# Mutants of a minibinder against S-ribosylhomocysteine lyase

Target, S-ribosylhomocysteine lyase: MSESEKKYNVDSFNLDHTKVTAPFVRLASKKQGEKGDVVSKFDIRFCQPNKEFMPTGAIHTLEHLTAEYIRDEMPGVIDFSPMGCRTGFYFTVWGDVDEAYIAEHLLNVLKKVAVWDKPIPAATEKECGNYRDHDLEGAKMYAKKWVDGITASGWNCYKN

Starting binder: NDEDLRGMSPAEFYRIYLQAFSRRNAEIYRQSGGDKASPEYREAYRRAIREFMRIWRAYRAAQ

Folding the sequences together gives this model.
Amino acid sequence: MSESEKKYNVDSFNLDHTKVTAPFVRLASKKQGEKGDVVSKFDIRFCQPNKEFMPTGAIHTLEHLTAEYIRDEMPGVIDFSPMGCRTGFYFTVWGDVDEAYIAEHLLNVLKKVAVWDKPIPAATEKECGNYRDHDLEGAKMYAKKWVDGITASGWNCYKN
Amino acid sequence: NDEDLRGMSPAEFYRIYLQAFSRRNAEIYRQSGGDKASPEYREAYRRAIREFMRIWRAYRAAQ
Repeated sequence: MSESEKKYNVDSFNLDHTKVTAPFVRLASKKQGEKGDVVSKFDIRFCQPNKEFMPTGAIHTLEHLTAEYIRDEMPGVIDFSPMGCRTGFYFTVWGDVDEAYIAEHLLNVLKKVAVWDKPIPAATEKECGNYRDHDLEGAKMYAKKWVDGITASGWNCYKN
Repeated sequence: NDEDLRGMSPAEFYRIYLQAFSRRNAEIYRQSGGDKASPEYREAYRRAIREFMRIWRAYRAAQ
């Protein structure tokens, strides 16, 4: 959709969710500051829109694991946060980087999440605002599904 | 070099190395005619990533 045909201010409201196939990595927006710095925002989609969503415990644990360990995998992480619809995450980073770069580093992290056998990071009452709402087995299952899907079909949201 | 990386703040690393990586990527895109599927784009971009990640790992190790 061209800039002149945009109906809504929020980028994701202009995506035709009926024409994409999860899982994928999609560049949602890119902004450049006055000094040349670039912020890139990606739609990291796990579940097919309108057909599947992650239960709250699964997406919460997946957030904790992925957000913590993606910061070891690559520089420039600003934010990794779940979507309100619970079908994926927004991943915001410094730099003019593309979907392949993002997919590669998320694959490295999510392969580890899929077989995670350690405690969930920051899951105590002191560290977490809803510490009882976690589900490690669910998080591992969704991580594995994402890894398998990206490995089989690539990151492009428009499959041929 | 390793001494240049020691004590460098994350903001300094971003300004010097991440922004340079960003500009290089934009140039690779423009030089390939905007075709991210082209062999020229993919090869140049993979090389850029490899070089940048080497610097990032060295930066992490120096802290």

The structures and binding effects described here, however plausible, are computed predictions and have not been measured.

1. Binder Gln19, in helix 1, only grazes the target's Lys35 and Asp37. How does Gln19Arg alter the way the binder recognises the target?

Result: Predicted recognition improves greatly, and this mutant becomes the running best. Arg19 forms a salt bridge with Asp37 and a hydrogen bond to the Lys35 backbone, so its length and positive charge probably suit this spot. Elsewhere, binder Trp56 gains a hydrogen bond to the backbone of target Glu73, while binder Tyr45 loses its hydrogen bond to the target's Asp98 side chain and its packing against Tyr101.

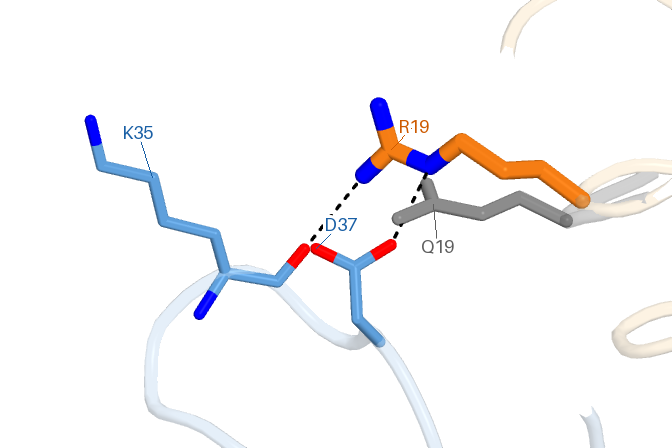
Gln19Arg beside target Lys35 and Asp37, with the old side chain gray, the new one orange and the target's residues blue. Here and below, any dashes link polar atoms that lie close in one sampled model; the description keeps to bonds found in a majority of the models.

2. Binder Tyr14, in helix 1, hydrogen-bonds to target Asp37 and rests against target Trp94. Before Tyr14Ala goes on the order sheet, does it hurt binding?

Result: Yes, predicted binding suffers badly, and Tyr14 stays. No reliable bound arrangement emerges. Alanine has neither the ring nor the hydroxyl, so it presumably gives up both the packing and the hydrogen bond.

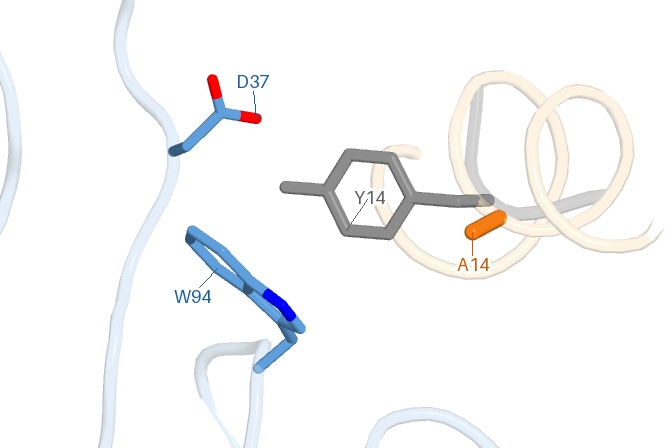
Tyr14Ala with target Asp37 and Trp94.

3. Binder Met53, in helix 2, lies against target His105. Suppose Met53Thr is introduced: what happens to binding?

Result: It is predicted to weaken sharply, leaving the running best unchanged. The mutant has no dependable placement on the target. Threonine is short and branches close to the backbone, so it may fail to reach His105, and it also suits a helix less well than methionine.

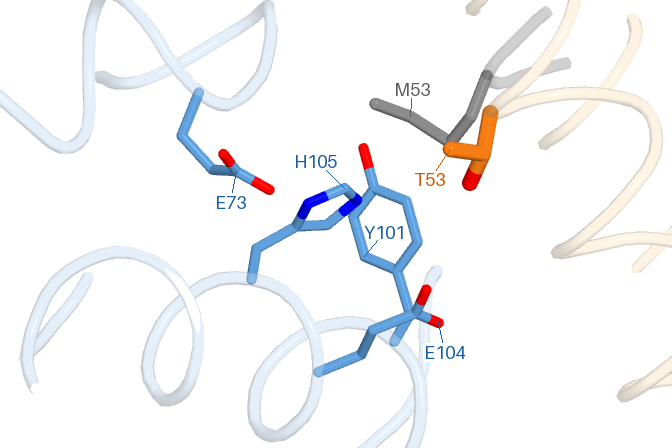
Met53Thr with target Glu73, Tyr101, Glu104 and His105.

4. Binder Trp56, in helix 2, covers Met74 and Pro75 in a target loop and hydrogen-bonds to the neighbouring Glu73 backbone. How would you describe the impact of Trp56Arg on binding?

Result: Strongly negative in the prediction, so Trp56 is kept. How this mutant would sit on the target is unclear. Arginine can donate hydrogen bonds, but its flexible, charged side chain is probably a poor substitute for a broad ring over nonpolar residues.

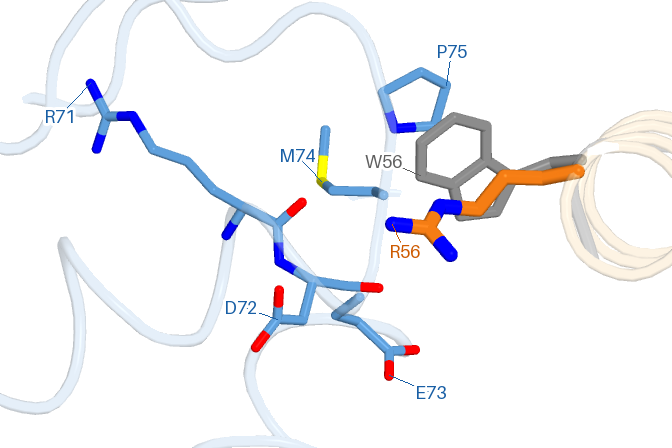
Trp56Arg with target residues Arg71 through Pro75.

5. Binder Tyr45, in helix 2, contacts target Val97 and Asp98 and hydrogen-bonds to the Asp98 backbone. How does Tyr45Phe alter recognition of the target?

Result: Predicted recognition worsens greatly, and the mutation is dropped. No convincing complex is obtained. Phenylalanine keeps the ring and lacks only the hydroxyl, which suggests that hydrogen bonding to this target loop matters and that aromatic packing alone is insufficient.

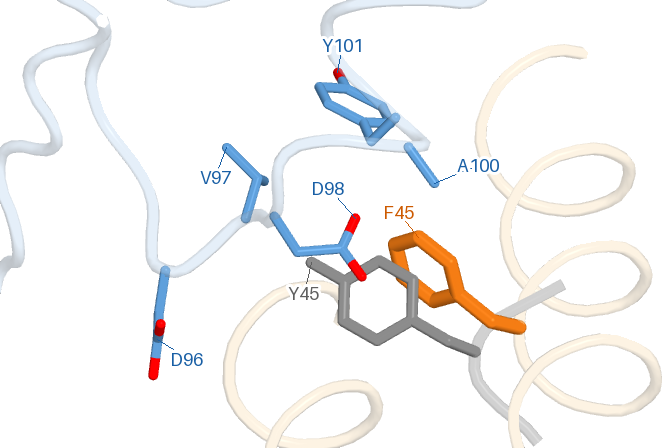
Tyr45Phe with target Asp96, Val97, Asp98, Ala100 and Tyr101.

6. Binder Lys36, in the loop between the helices, forms a salt bridge with target Glu99. Before Lys36Tyr is ordered, should we expect it to hurt binding?

Result: Yes, computed binding suffers severely, so Lys36 remains. The mutant's position on the target is uncertain. A neutral tyrosine cannot pair with the charge of Glu99, and losing that attraction is the likely cost.

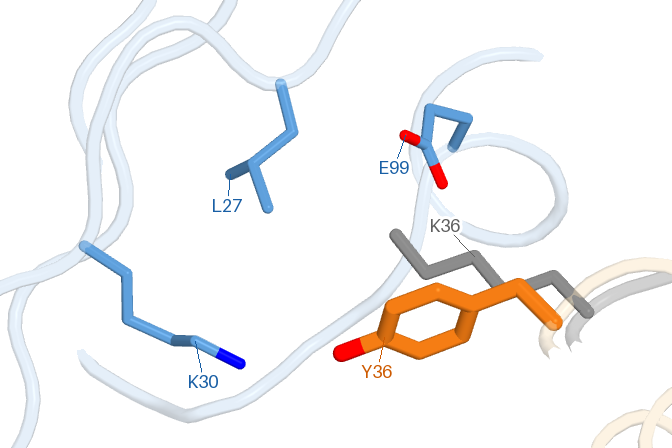
Lys36Tyr with target Leu27, Lys30 and Glu99.

7. Binder Arg19 pairs with target Asp37 and hydrogen-bonds to the backbone of target Lys35. Suppose Arg19Ala is introduced: what becomes of binding?

Result: It is expected to weaken greatly, and the running best retains Arg19. No trustworthy binding mode appears. Alanine has neither the reach nor the charge for these interactions, which fits the advantage of arginine over glutamine in mutant 1.

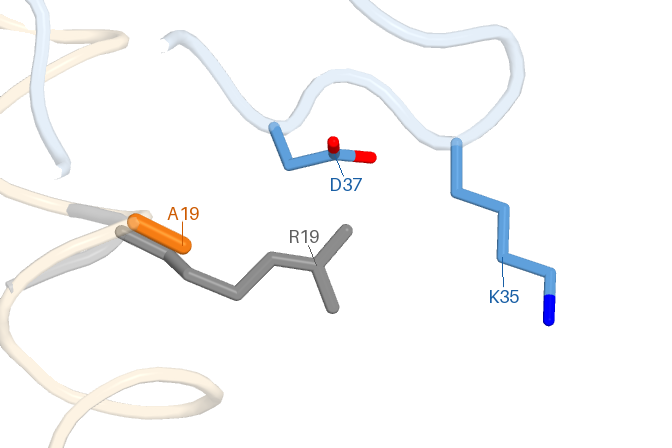
Arg19Ala with target Lys35 and Asp37.

8. Binder Arg60, late in helix 2, lies against target Asp72, forming a salt bridge with its side chain and a hydrogen bond to its backbone. What is the impact of Arg60Leu on binding?

Result: The predicted impact is strongly negative, and Arg60 stays. The bound arrangement is left unresolved. Leucine can offer packing but no charge or side-chain hydrogen bond, so it probably makes a poor partner for this acidic site.

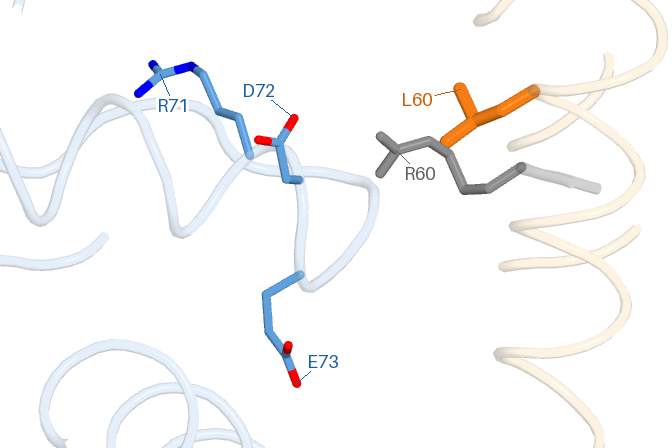
Arg60Leu with target Arg71, Asp72 and Glu73.

9. Binder Ser9, in the loop before helix 1, makes no lasting contact with the target. How does Ser9Thr alter recognition?

Result: Predicted recognition improves, and the running best now carries Ser9Thr/Gln19Arg. Thr9 has no consistent target contact either, so the contacts do not explain the gain. Threonine keeps the hydroxyl and adds a methyl group, which might steady the start of the helix, but that is conjecture.

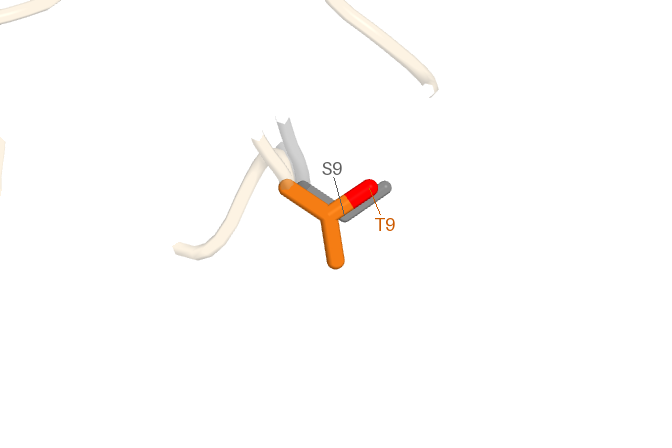
Ser9Thr, with no target residue near enough to be drawn.

10. In the running best, Tyr14 sits against target Asp37 and Trp94 and hydrogen-bonds to Asp37. Before Tyr14Ile joins an order, does it harm binding?

Result: Yes, modelled binding suffers heavily, and the mutation is set aside. The mutant cannot be placed with confidence. Isoleucine offers more nonpolar bulk than alanine yet also falls short, suggesting that hydrophobicity alone cannot replace tyrosine's flat ring and polar tip.

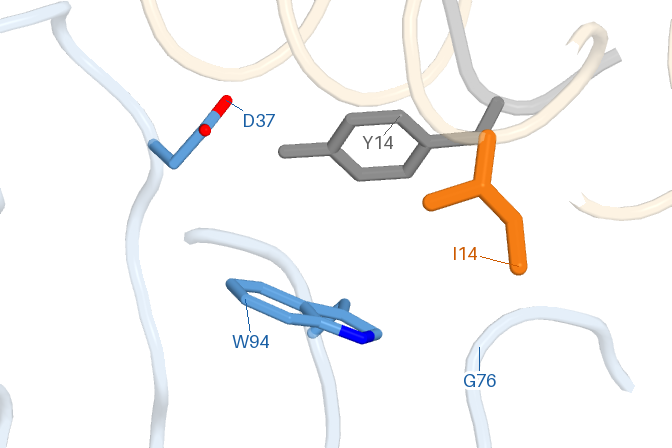
Tyr14Ile with target Asp37, Gly76 and Trp94.

11. Binder Tyr14 touches both an acidic target residue, Asp37, and an aromatic one, Trp94. Suppose Tyr14Arg is introduced: what happens to binding?

Result: It is predicted to weaken sharply, so Tyr14 is kept. Arg14 still leans on Trp94 but loses the contacts with Asp37, despite its complementary charge. Binder Leu18 shifts from target Pro75 to Gly95, binder Ser22 loses its packing against Gly95, and binder Arg19 loses its hydrogen bond to the target's Lys35 backbone. Arginine seems to lack the geometry for this site and to unsettle its neighbours along helix 1.

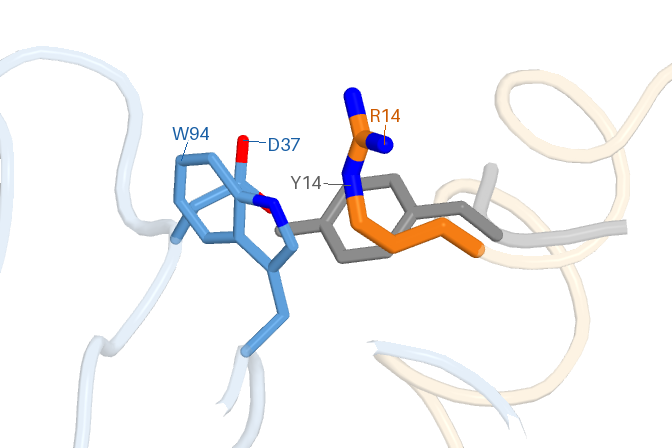
Tyr14Arg with target Asp37 and Trp94.

12. With Thr9 in place, binder Trp56 still lies over target Met74 and Pro75 and hydrogen-bonds to the Glu73 backbone. How would you describe the impact of Trp56Arg in this setting?

Result: Strongly negative by prediction, as in mutant 4, and the running best stands. Again no well-defined complex emerges. Whatever Thr9 contributes, it apparently cannot make up for removing the tryptophan ring from this loop.

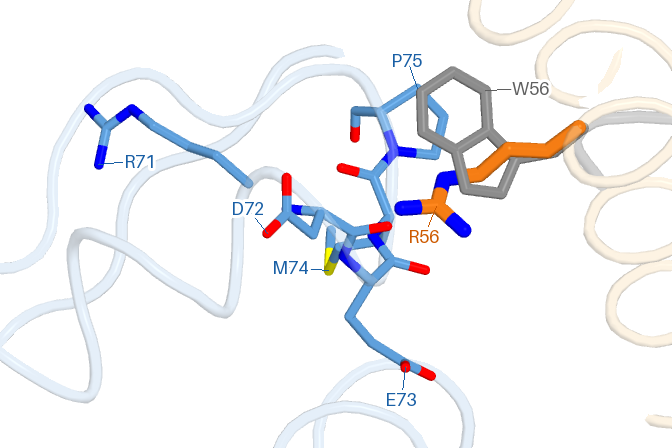
Trp56Arg with target Arg71, Asp72, Glu73, Met74 and Pro75.

13. Binder Arg19 holds its salt bridge to target Asp37 and its hydrogen bond to the target's Lys35 backbone. How does Arg19Tyr change the way the binder recognises the target?

Result: Computed recognition becomes much worse, so Arg19 remains. The mutant finds no clear seat on the target. Tyrosine is large and can donate a hydrogen bond, but like glutamine and alanine it is neutral, which points to positive charge as the likely requirement.

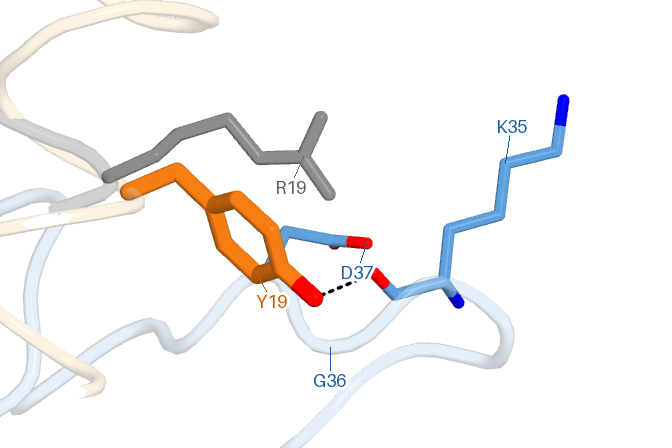
Arg19Tyr with target Lys35, Gly36 and Asp37.

14. Binder Leu18, in helix 1, nestles against target Pro75 and Trp94. Before Leu18Met goes on the order sheet, does it hurt binding?

Result: Yes, predicted binding suffers greatly, and Leu18 stays. There is no reliable bound structure to inspect. Although both residues are nonpolar and similar in size, methionine is unbranched and more flexible, so the site may depend on leucine's particular shape.

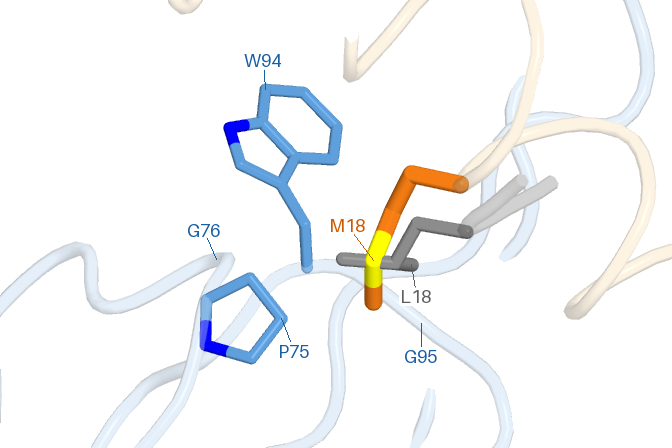
Leu18Met with target Pro75, Gly76, Trp94 and Gly95.

15. Binder Met53 meets His105 on a helix of the target. Suppose Met53Trp is introduced: how does binding respond?

Result: It is expected to weaken severely, and Met53 is retained. The mutant's docking is uncertain. A bulky, rigid tryptophan may crowd the surface near His105. Taken with Met53Thr, this suggests that the position needs a side chain that is long but also slender and adaptable.

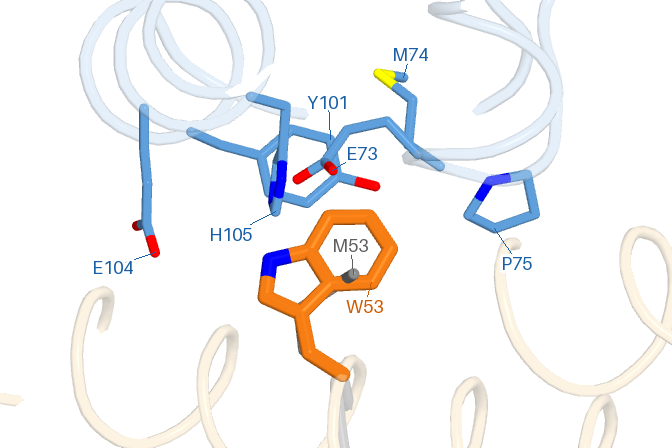
Met53Trp with target Glu73, Met74, Pro75, Tyr101, Glu104 and His105.

16. Binder Tyr14 offers its hydroxyl to target Asp37 while lying against that residue and Trp94. How would you describe the impact of Tyr14Glu on binding?

Result: The modelled impact is strongly negative, and the mutation is not carried forward. No credible binding mode is found. Glutamate removes the ring, as do all the other replacements tried here, and its negative charge probably adds repulsion from Asp37.

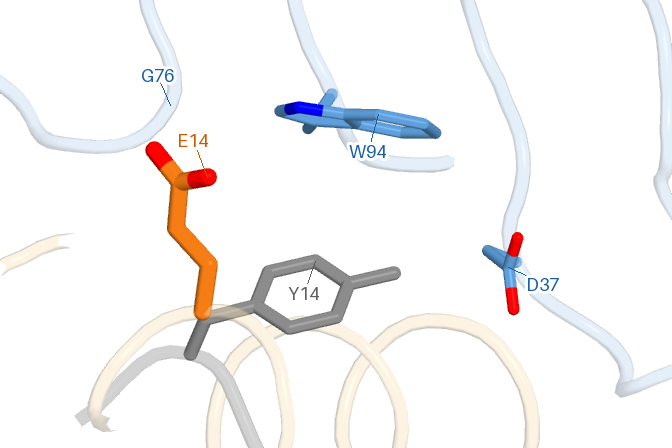
Tyr14Glu with target Asp37, Gly76 and Trp94.

17. Binder Trp56 combines packing over target Met74 and Pro75 with a hydrogen bond to the target's Glu73 backbone. How does Trp56Phe alter recognition?

Result: Predicted recognition worsens greatly, so Trp56 stays. The complex cannot be modelled with confidence. Phenylalanine is aromatic but smaller, and it lacks the ring nitrogen that donates a hydrogen bond. Either loss could matter, and this mutant does not separate them.

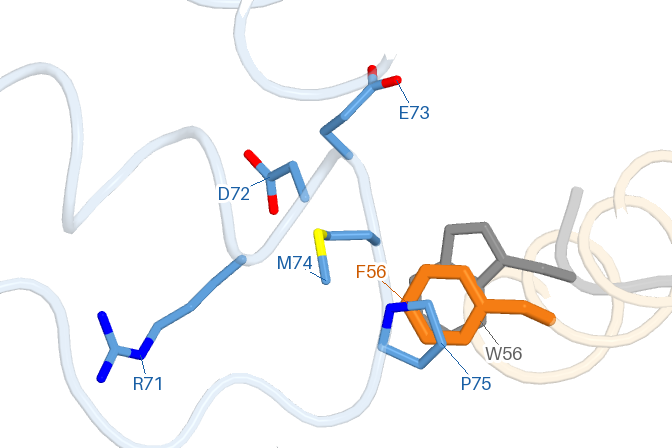
Trp56Phe with target residues Arg71 through Pro75.

18. Binder Phe13, in helix 1, rests on target Pro75. Before Phe13Ile is ordered, should we expect it to hurt binding?

Result: Yes, computed binding suffers badly, and Phe13 is kept. No dependable arrangement on the target emerges. Aromatic faces pack well against proline rings, and a shorter, branched isoleucine probably cannot reproduce that fit.

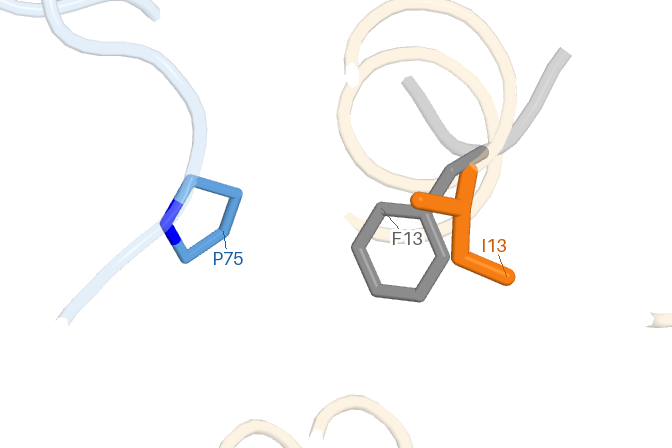
Phe13Ile with target Pro75.

19. Binder Ile49, in helix 2, presses against target Tyr101. Suppose Ile49His is introduced: what happens to binding?

Result: It is predicted to improve, and the mutation joins the running best. His49 keeps the contact with Tyr101, extends its packing to target Glu104 and His105, and hydrogen-bonds to His105. Binder Tyr45 loses its packing against target Val97. A compact polar ring probably suits this partly aromatic, partly polar face of the target helix better than a purely nonpolar side chain does.

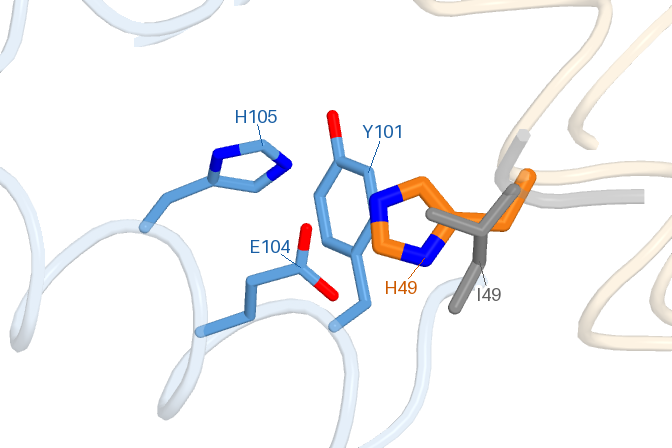
Ile49His with target Tyr101, Glu104 and His105.

The best design overall carries Ser9Thr/Gln19Arg/Ile49His and is predicted to bind far better than the starting binder.

Its sequence: NDEDLRGMTPAEFYRIYLRAFSRRNAEIYRQSGGDKASPEYREAYRRAHREFMRIWRAYRAAQ

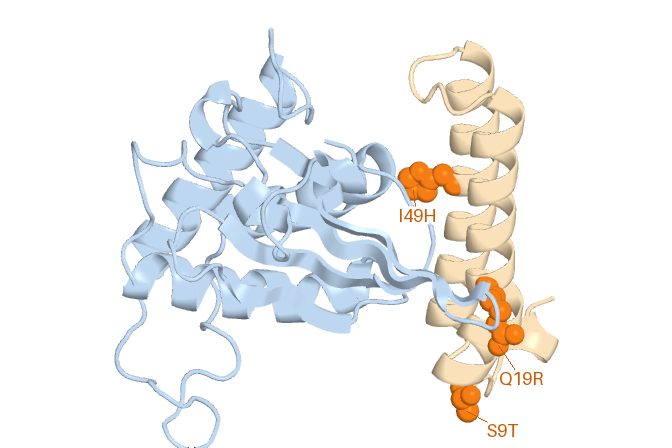
The whole final complex, with the target pale blue, the binder pale orange and the side chains that differ from the start shown as orange spheres.

Against this target, the predictions favor closely fitted nonpolar side chains over Met74, Pro75 and Trp94. The binder supplies Phe13, Leu18 and Trp56, and even conservative replacements at these positions fare poorly. Binder Tyr14 and Tyr45 seem to need a ring together with a hydroxyl, directed at target Asp37 and Asp98 respectively.

Around this centre, the predictions favor positive charges opposite the target's acids: binder Arg19 with Asp37, Lys36 with Glu99, and Arg60 with Asp72. Facing the target helix that carries Tyr101 and His105, they favor histidine at binder position 49 and a flexible methionine at 53. Threonine is preferred to serine at position 9, for reasons the contacts do not reveal. Binder Phe21, Ser22, Asn25, Tyr41 and Phe52 also touch the target, but no mutant tests them.

The changes to avoid, by these predictions, are removing the positive charges, stripping the ring from Tyr14 or the hydroxyl from Tyr45, and treating hydrophobic side chains as interchangeable when their size and shape differ.